# Fitting a nanobody to a helix-and-loop site on an archaeal DNA-binding protein

A surface that mixes leucines with amides and basic side chains poses a chemical dilemma: a binder has to cover hydrocarbon while compensating polar groups for the water they lose. The target here, an archaeal DNA-binding protein or possibly one domain of it, presented such a surface across helical segments and their connecting loop.

Target sequence: MSEMTEEGEEGNASAYEKALEEARKERIAELQRRETLKQLLEPAAYERLANIRAASPQTYQQLASLVIYLYQNGQLRGKLSEEALQQLIGKIVSNRRETKITRISK

Starting nanobody: EVQLVESGGGLVQPGGSLRLSCAASGYDFVFFRHGWYRQAPGKGREFVAAIYIDGSTDYADSVKGRFTISRDNSKNTVYLQMNSLRAEDTAVYYCAAQDVFNLSLEYWGQGTQVTVSS

Computed backbone of the complex, before any changes:
Amino acid sequence: MSEMTEEGEEGNASAYEKALEEARKERIAELQRRETLKQLLEPAAYERLANIRAASPQTYQQLASLVIYLYQNGQLRGKLSEEALQQLIGKIVSNRRETKITRISK
Amino acid sequence: EVQLVESGGGLVQPGGSLRLSCAASGYDFVFFRHGWYRQAPGKGREFVAAIYIDGSTDYADSVKGRFTISRDNSKNTVYLQMNSLRAEDTAVYYCAAQDVFNLSLEYWGQGTQVTVSS
């Protein structure tokens, strides 16, 4: 009885503490990603990305990941301009349409 | 069908200038990194210049300050302006394109000869 109760309480407290720690880590990681993106984008591009984050979280996640991927792989060298970001947004939208069309035609 | 067609090569005196062009078709030009490479007889292919999708550029130390890479997205064309040419610039010059979303996908032109001789 006391052994099972203590394990239950410790197990519940430990799961709760793990959940809090996971949420904290996710928040820190997202803030670090935003700081990284701020260093990779010209101010106007960063502002546009922030507006996209507020309006379309899915598009933001894809775009943020794409920008970091391109820099990590040496495909972008300078700070990304608003015009270049706009081209990347167009590519993301185009890929969504191409993927849907391919699945339907099969 | 993907095509990269170089032009503008030829014979030029030391100190002279040439402008190479690379006309591209068959792929989404604005999402490829473009570059120029050269190969002298009996030597390996060496990097000359690159232009990235954000418009930034990179150059080999041996050509810095003399060569300028540029592009015209409306014409799907990459350029290499070569100034103050030297005998050691003699080579076949190749245009290359690499897909920024699939780094193993790259295309190469057939090359254009540049000969710098007095």

Every structure and binding outcome below was computed, not measured. Residues were numbered sequentially along each chain, without an antibody scheme. At each step, a script edited the best design so far, beginning with a nanobody that could not be confidently placed on the target.

## 1. I53→Y

I53→Y in CDR2 rendered the binder more potent in prediction. A defined pose emerged, with the tyrosine against target L70, L80, A84 and L88 and hydrogen-bonded to Q87 and the A84 backbone. A ring tipped with a hydroxyl plausibly suited this nonpolar patch and its polar rim. The edit was kept.

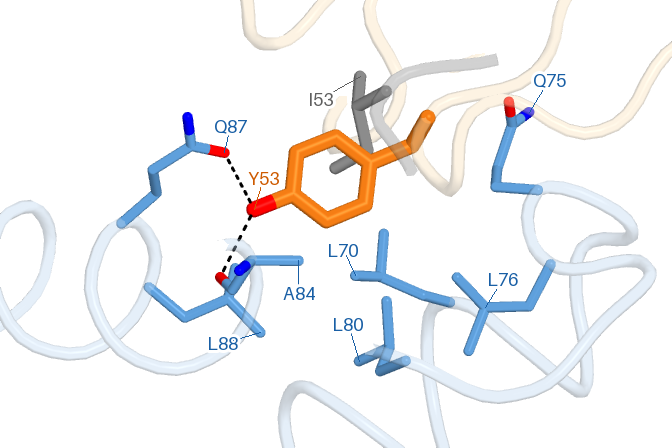
I53→Y beside target L70, L80, A84, Q87 and L88, with the old side chain gray, the new one orange and target residues blue. The close-ups each come from a single predicted structure, whose polar contacts are dashed; the description keeps to bonds found in a majority of the models.

## 2. V100→Q

V100→Q in CDR3 probably left the binder holding far less tightly, according to the modelling, and was discarded. Valine had rested against target L70 and Q75, whereas the variant had no reliable pose. A longer, polar side chain may have been costly to bury beside the leucine.

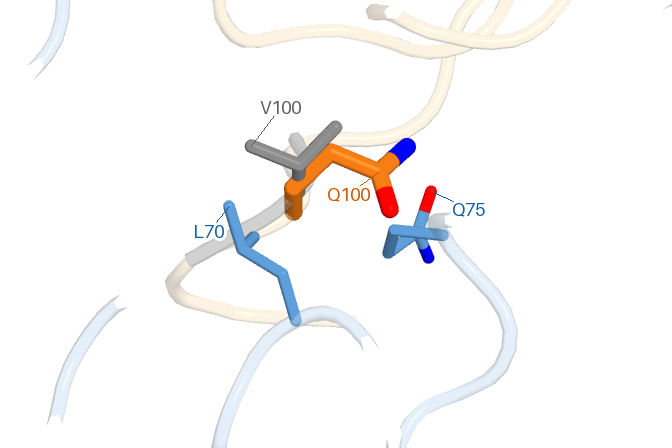
V100→Q laid onto the earlier pose, beside target L70 and Q75.

## 3. Y53→L, D58→E and L103→P

With Y53→L, D58→E and L103→P, predicted binding weakened sharply, and none was kept. Binder D58 had formed a salt bridge with target R77, and binder L103 had lain against target N73 and Q75. The pose was now uncertain. Losing the tyrosine's ring and hydrogen bonds was a plausible cause, although the edits could not be separated.

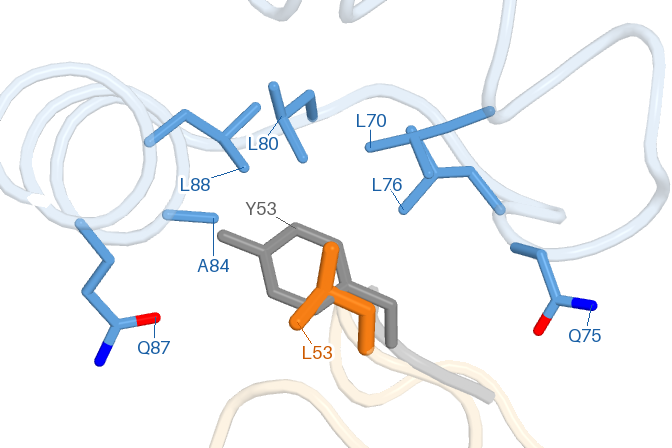
Y53→L among target L70, L80, A84, Q87 and L88.

## 4. R33→L and D58→E

When R33→L and D58→E were introduced, the computed verdict was severe impairment, and both were dropped. R33 in CDR1 had only grazed target G74 and Q75, yet no convincing pose remained. The longer glutamate might have disturbed the salt bridge to target R77, but the loss of the binder's arginine could equally have been responsible.

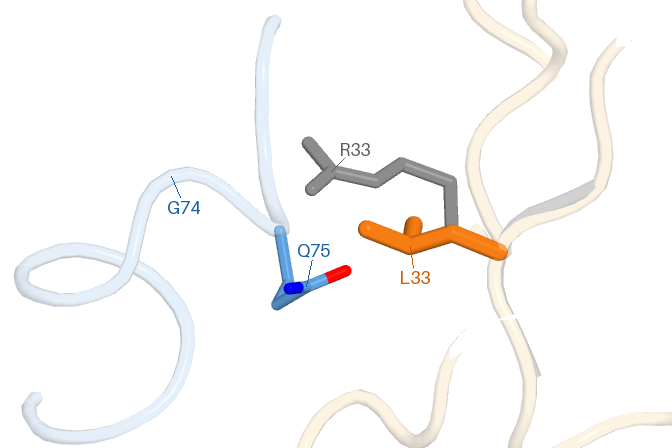
R33→L superimposed on the earlier pose, near target G74 and Q75.

## 5. L103→F

The L103→F change seemed to hurt predicted binding and was rejected. Phenylalanine met target N73 and Q75, as leucine had. Elsewhere, binder D28 gained a salt bridge to target K91, and binder F31 reached target L88. These contacts did not explain the decline.

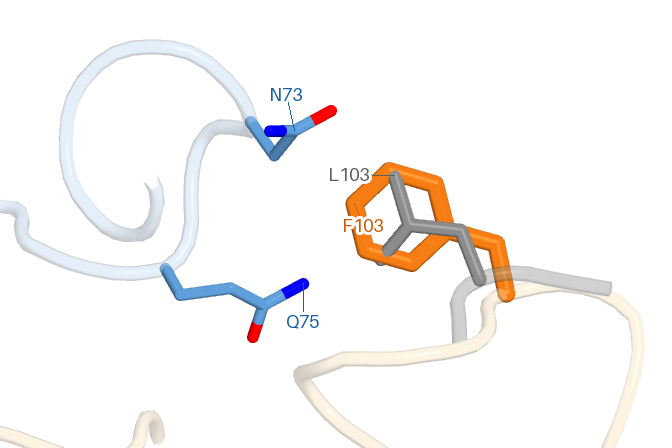
L103→F beside target N73 and Q75.

## 6. F101→L

F101→L in CDR3 rendered the binder less potent in the model, so phenylalanine stayed. It had packed against target L66, L70, L88 and K91, with its backbone hydrogen-bonded to Y69. The leucine variant could not be placed reliably, suggesting that a smaller hydrophobic group could not span this patch.

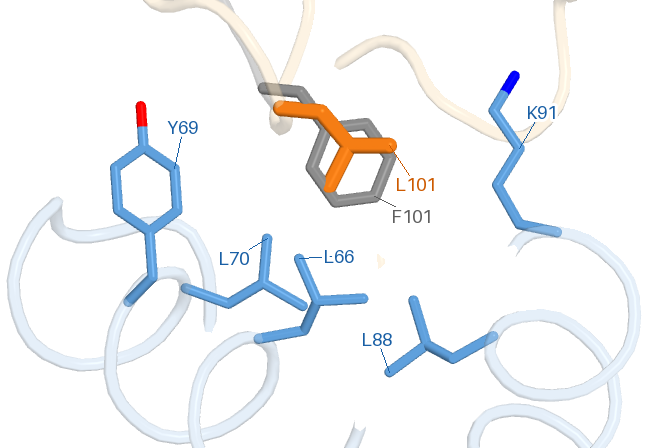
F101→L among target L66, Y69, L70, L88 and K91.

## 7. T57→V and L103→P

Together, T57→V and L103→P probably left the binder gripping more tightly, as modelled, and both were carried forward. Binder position 57 made no steady contact before or after, while proline only brushed target Y69 and Q75, giving up leucine's packing on N73 and Q75.

The gains lay elsewhere: binder D28 formed a salt bridge with target K91, F31 packed against target L88, and S56 hydrogen-bonded to the target's G78 backbone. Proline may have restrained CDR3 favorably, but neither edit was tested alone.

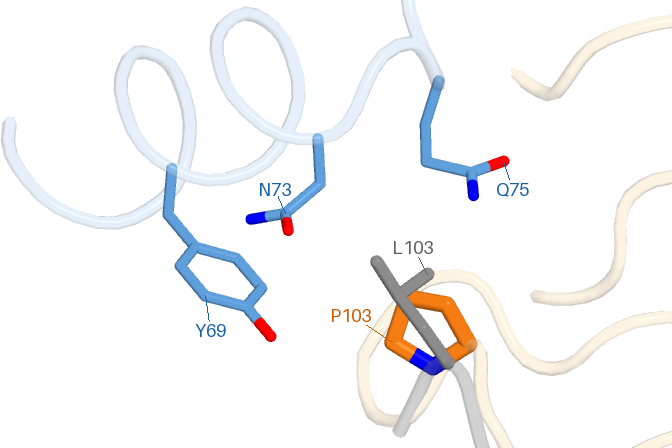
L103→P near target Y69, N73 and Q75.

## 8. F31→W

With F31→W in CDR1, predicted binding improved, and the variant became the best design so far. Tryptophan met the same target residues, Q87, L88 and K91, perhaps covering them more fully.

Neighboring contacts also shifted. Binder R33 gained a hydrogen bond to the target's G74 backbone, and Y52 exchanged its hydrogen bond to target R77 for packing on L76. Binder Y53 left target L70 and packed against Q87 instead of hydrogen-bonding to it.

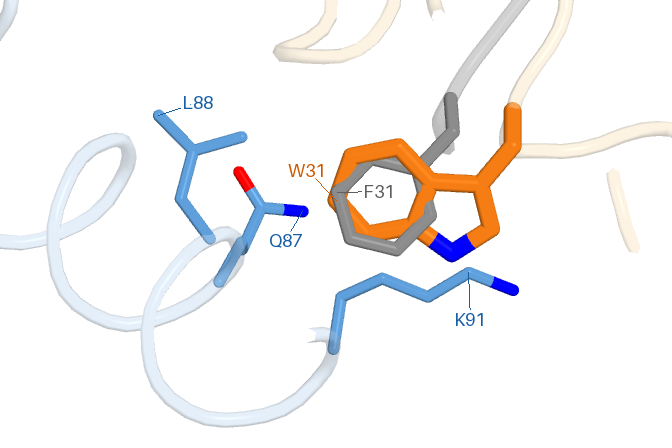
F31→W against target Q87, L88 and K91.

## 9. S56→R and F101→Y

Once S56→R and F101→Y were introduced, the prediction was a large impairment, and neither was retained. Binder S56 had lain against target R77, and F101 against target L66, L88 and K91; the variant had no dependable pose. Repulsion between arginines, burial of a hydroxyl among leucines, or both could have accounted for this.

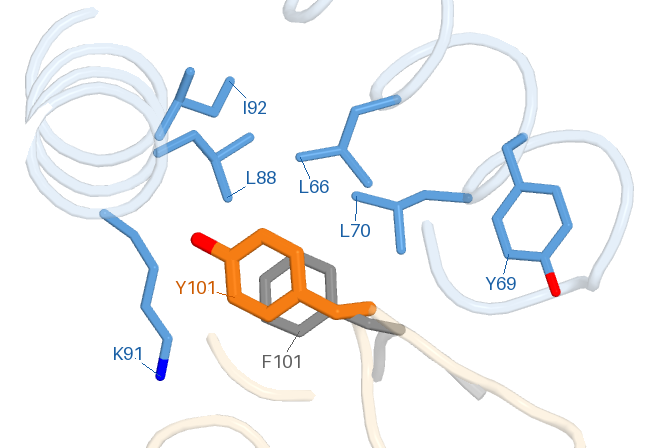
F101→Y among target L66, Y69, L70, L88, K91 and I92.

## 10. V100→I

The V100→I change seemed to do essentially nothing to predicted binding, so valine remained. Isoleucine preserved the packing on target L70 and Q75, while binder D54 lost contact with target A84. The position apparently had room for an extra carbon without clearly rewarding it.

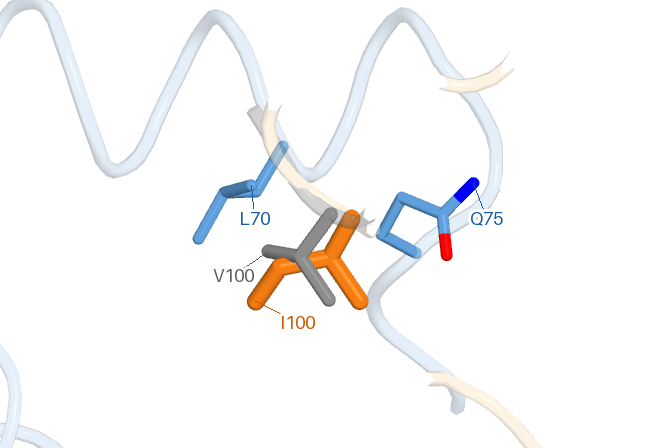
V100→I beside target L70 and Q75.

## 11. F101→H

F101→H rendered the binder far less potent in prediction and was set aside. Phenylalanine's contacts with target L66, L88 and K91 gave way to an unresolved pose. Histidine is aromatic but smaller and more polar, so a ring alone appeared insufficient among these leucines.

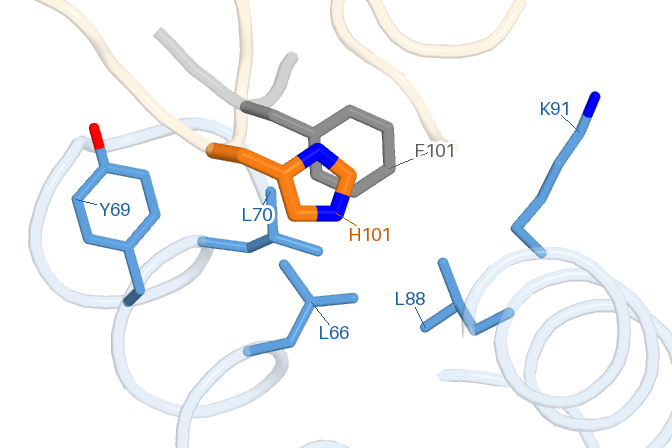
F101→H among target L66, Y69, L70, L88 and K91.

## 12. F101→L

Retried on the best design so far, F101→L probably left the binder attached far less tightly, by computation, and was again rejected. As in step 6, no credible pose survived removal of the ring from target L66, L88 and K91. The intervening edits had apparently not made it dispensable.

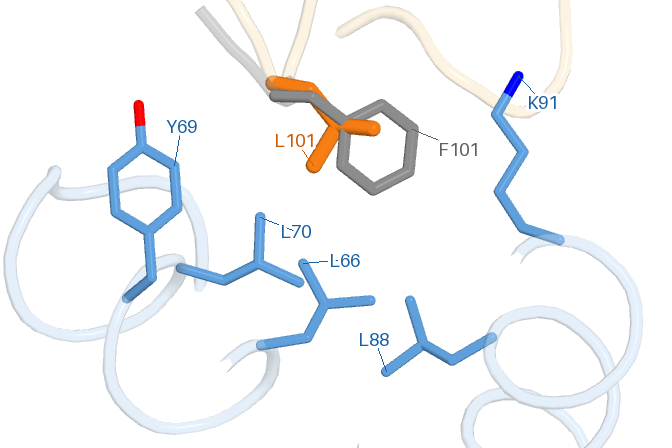
F101→L beside target L66, Y69, L70, L88 and K91.

## 13. W31→N, V57→W and F101→Y

With W31→N, V57→W and F101→Y, modelled binding weakened greatly, and all were discarded. The variant lacked a settled pose. Asparagine removed the ring covering target Q87, L88 and K91, tryptophan added bulk where the binder's backbone had hydrogen-bonded to target R77, and tyrosine brought a hydroxyl to the leucine-facing position. Any of these could have contributed.

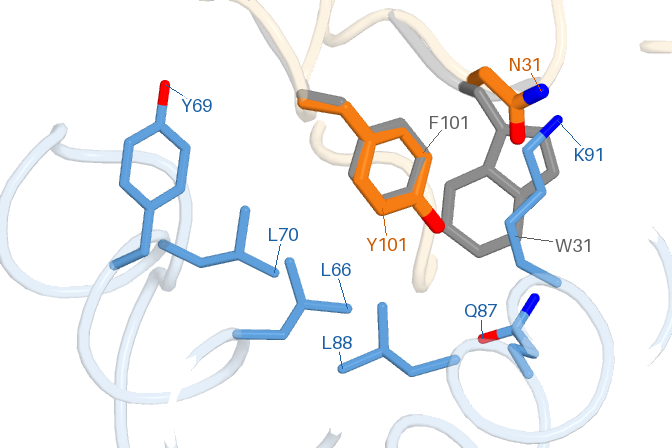
F101→Y and W31→N laid onto the earlier pose, near target L66, Y69, L70, Q87, L88 and K91.

## 14. W31→L, V57→T and F101→L

When W31→L, V57→T and F101→L were introduced, the computed verdict was heavy impairment, and the set was dropped. The binder lost both rings that had shared target L88 and K91, and its placement became uncertain. Since F101→L alone had been very damaging, little could be inferred about the other edits.

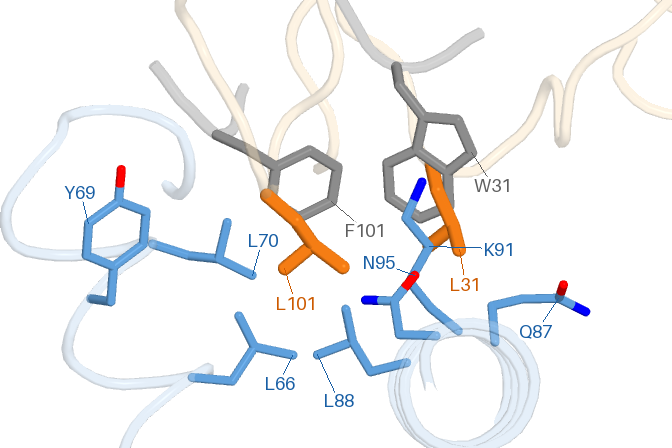
F101→L and W31→L near target L66, L70, Q87, L88, K91 and N95.

## 15. Y52→E

The Y52→E change in CDR2 seemed to hurt predicted binding badly and was not kept. Tyrosine had lain along target loop residues Q75, L76 and R77, whereas glutamate yielded no trustworthy pose. A possible attraction to the arginine apparently could not replace the ring's broad packing surface.

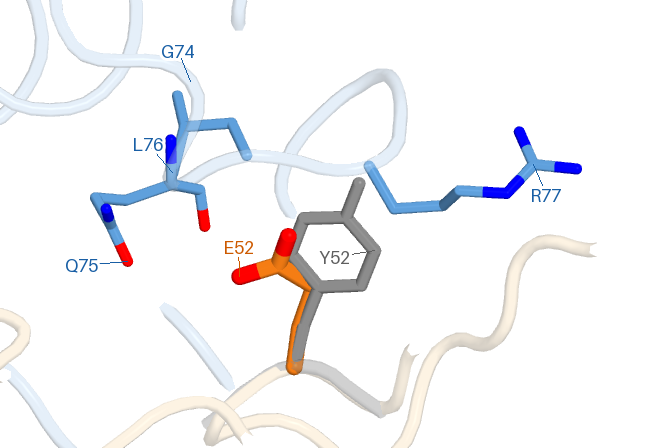
Y52→E overlaid on the earlier pose, beside target G74, Q75, L76 and R77.

## 16. V100→D

V100→D probably left the binder holding far less tightly, judging by the prediction, and was rejected. Valine's packing on target L70 and Q75 gave way to no clear binding mode. As with glutamine, the likely difficulty was stripping water from a polar group, here a charged one, beside a leucine.

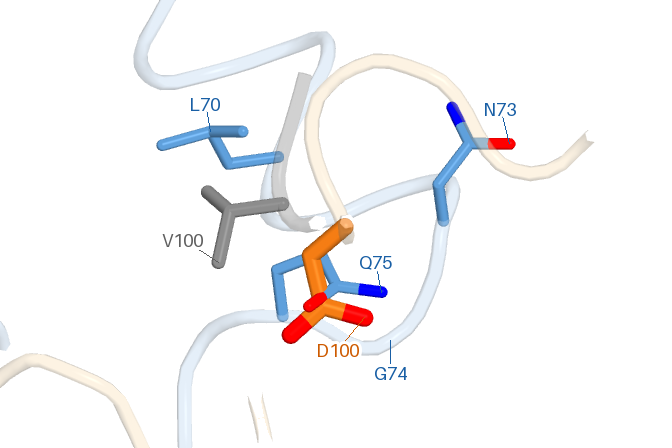
V100→D laid onto the earlier pose, near target L70, N73, G74 and Q75.

## 17. V30→T, W31→F and V100→I

V30→T, W31→F and V100→I together rendered the binder more potent in prediction and were kept. Threonine lightly touched target Q87, where valine had made no steady contact. Binder F31 still covered target Q87, L88 and K91, and I100 still met target L70 and Q75.

Binder Y52 and Y53 regained hydrogen bonds to target R77 and Q87, respectively, and packing on target L76 passed from Y52 to Y53. Binder Y53 stopped packing against target Q87, as did D54 against target A84. Because tryptophan had earlier outperformed phenylalanine and V100→I alone had been neutral, the gain may have come from threonine or from the combination.

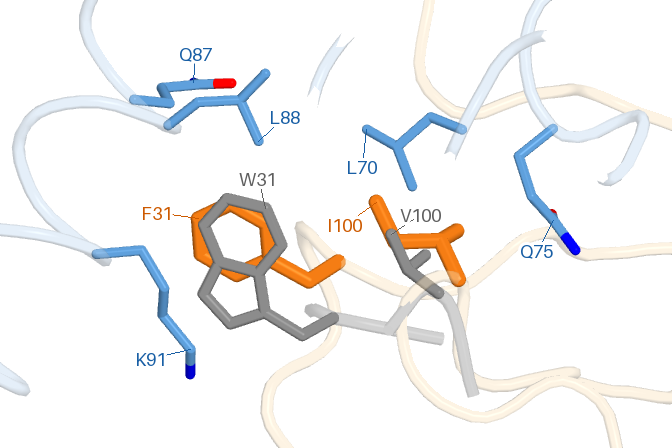
W31→F and V100→I beside target L70, Q75, Q87, L88 and K91.

## What the target favored

Step 17 produced the best design overall, carrying V30→T, I53→Y, T57→V, V100→I and L103→P. It was predicted to bind far better than the starting nanobody, with moderate confidence in its interface.

Final nanobody: EVQLVESGGGLVQPGGSLRLSCAASGYDFTFFRHGWYRQAPGKGREFVAAIYYDGSVDYADSVKGRFTISRDNSKNTVYLQMNSLRAEDTAVYYCAAQDIFNPSLEYWGQGTQVTVSS

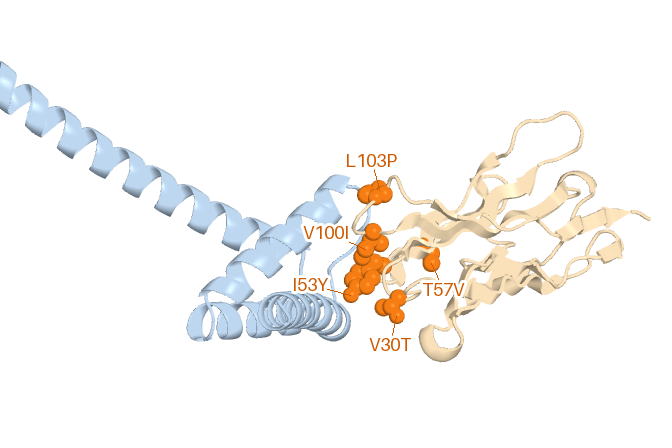
The final complex, with the target pale blue, the binder pale orange and side chains differing from the start shown as orange spheres.

The predictions favored aromatic rings over the target's helical leucines. Binder position 101 preferred phenylalanine against target L66, L70, L88 and K91, and position 31 accepted phenylalanine or tryptophan over target Q87, L88 and K91. Tyrosines at 52 and 53 combined packing with hydrogen bonds, while position 100 suited valine or isoleucine.

Polar contacts surrounded this core, although none of the following residues was edited alone. Binder D28 and D58 formed salt bridges with target K91 and R77, respectively. Binder R33, D54 and S56 hydrogen-bonded to the target loop's backbone, and binder Q98 to target Q75.

The predictions argued against smaller or more polar side chains at binder position 101, polar or charged ones at 100, glutamate at 52 and phenylalanine at 103. They favored a binder that covered the leucines with rings and branched hydrocarbon and met the surrounding polar groups with hydrogen bonds and complementary charge.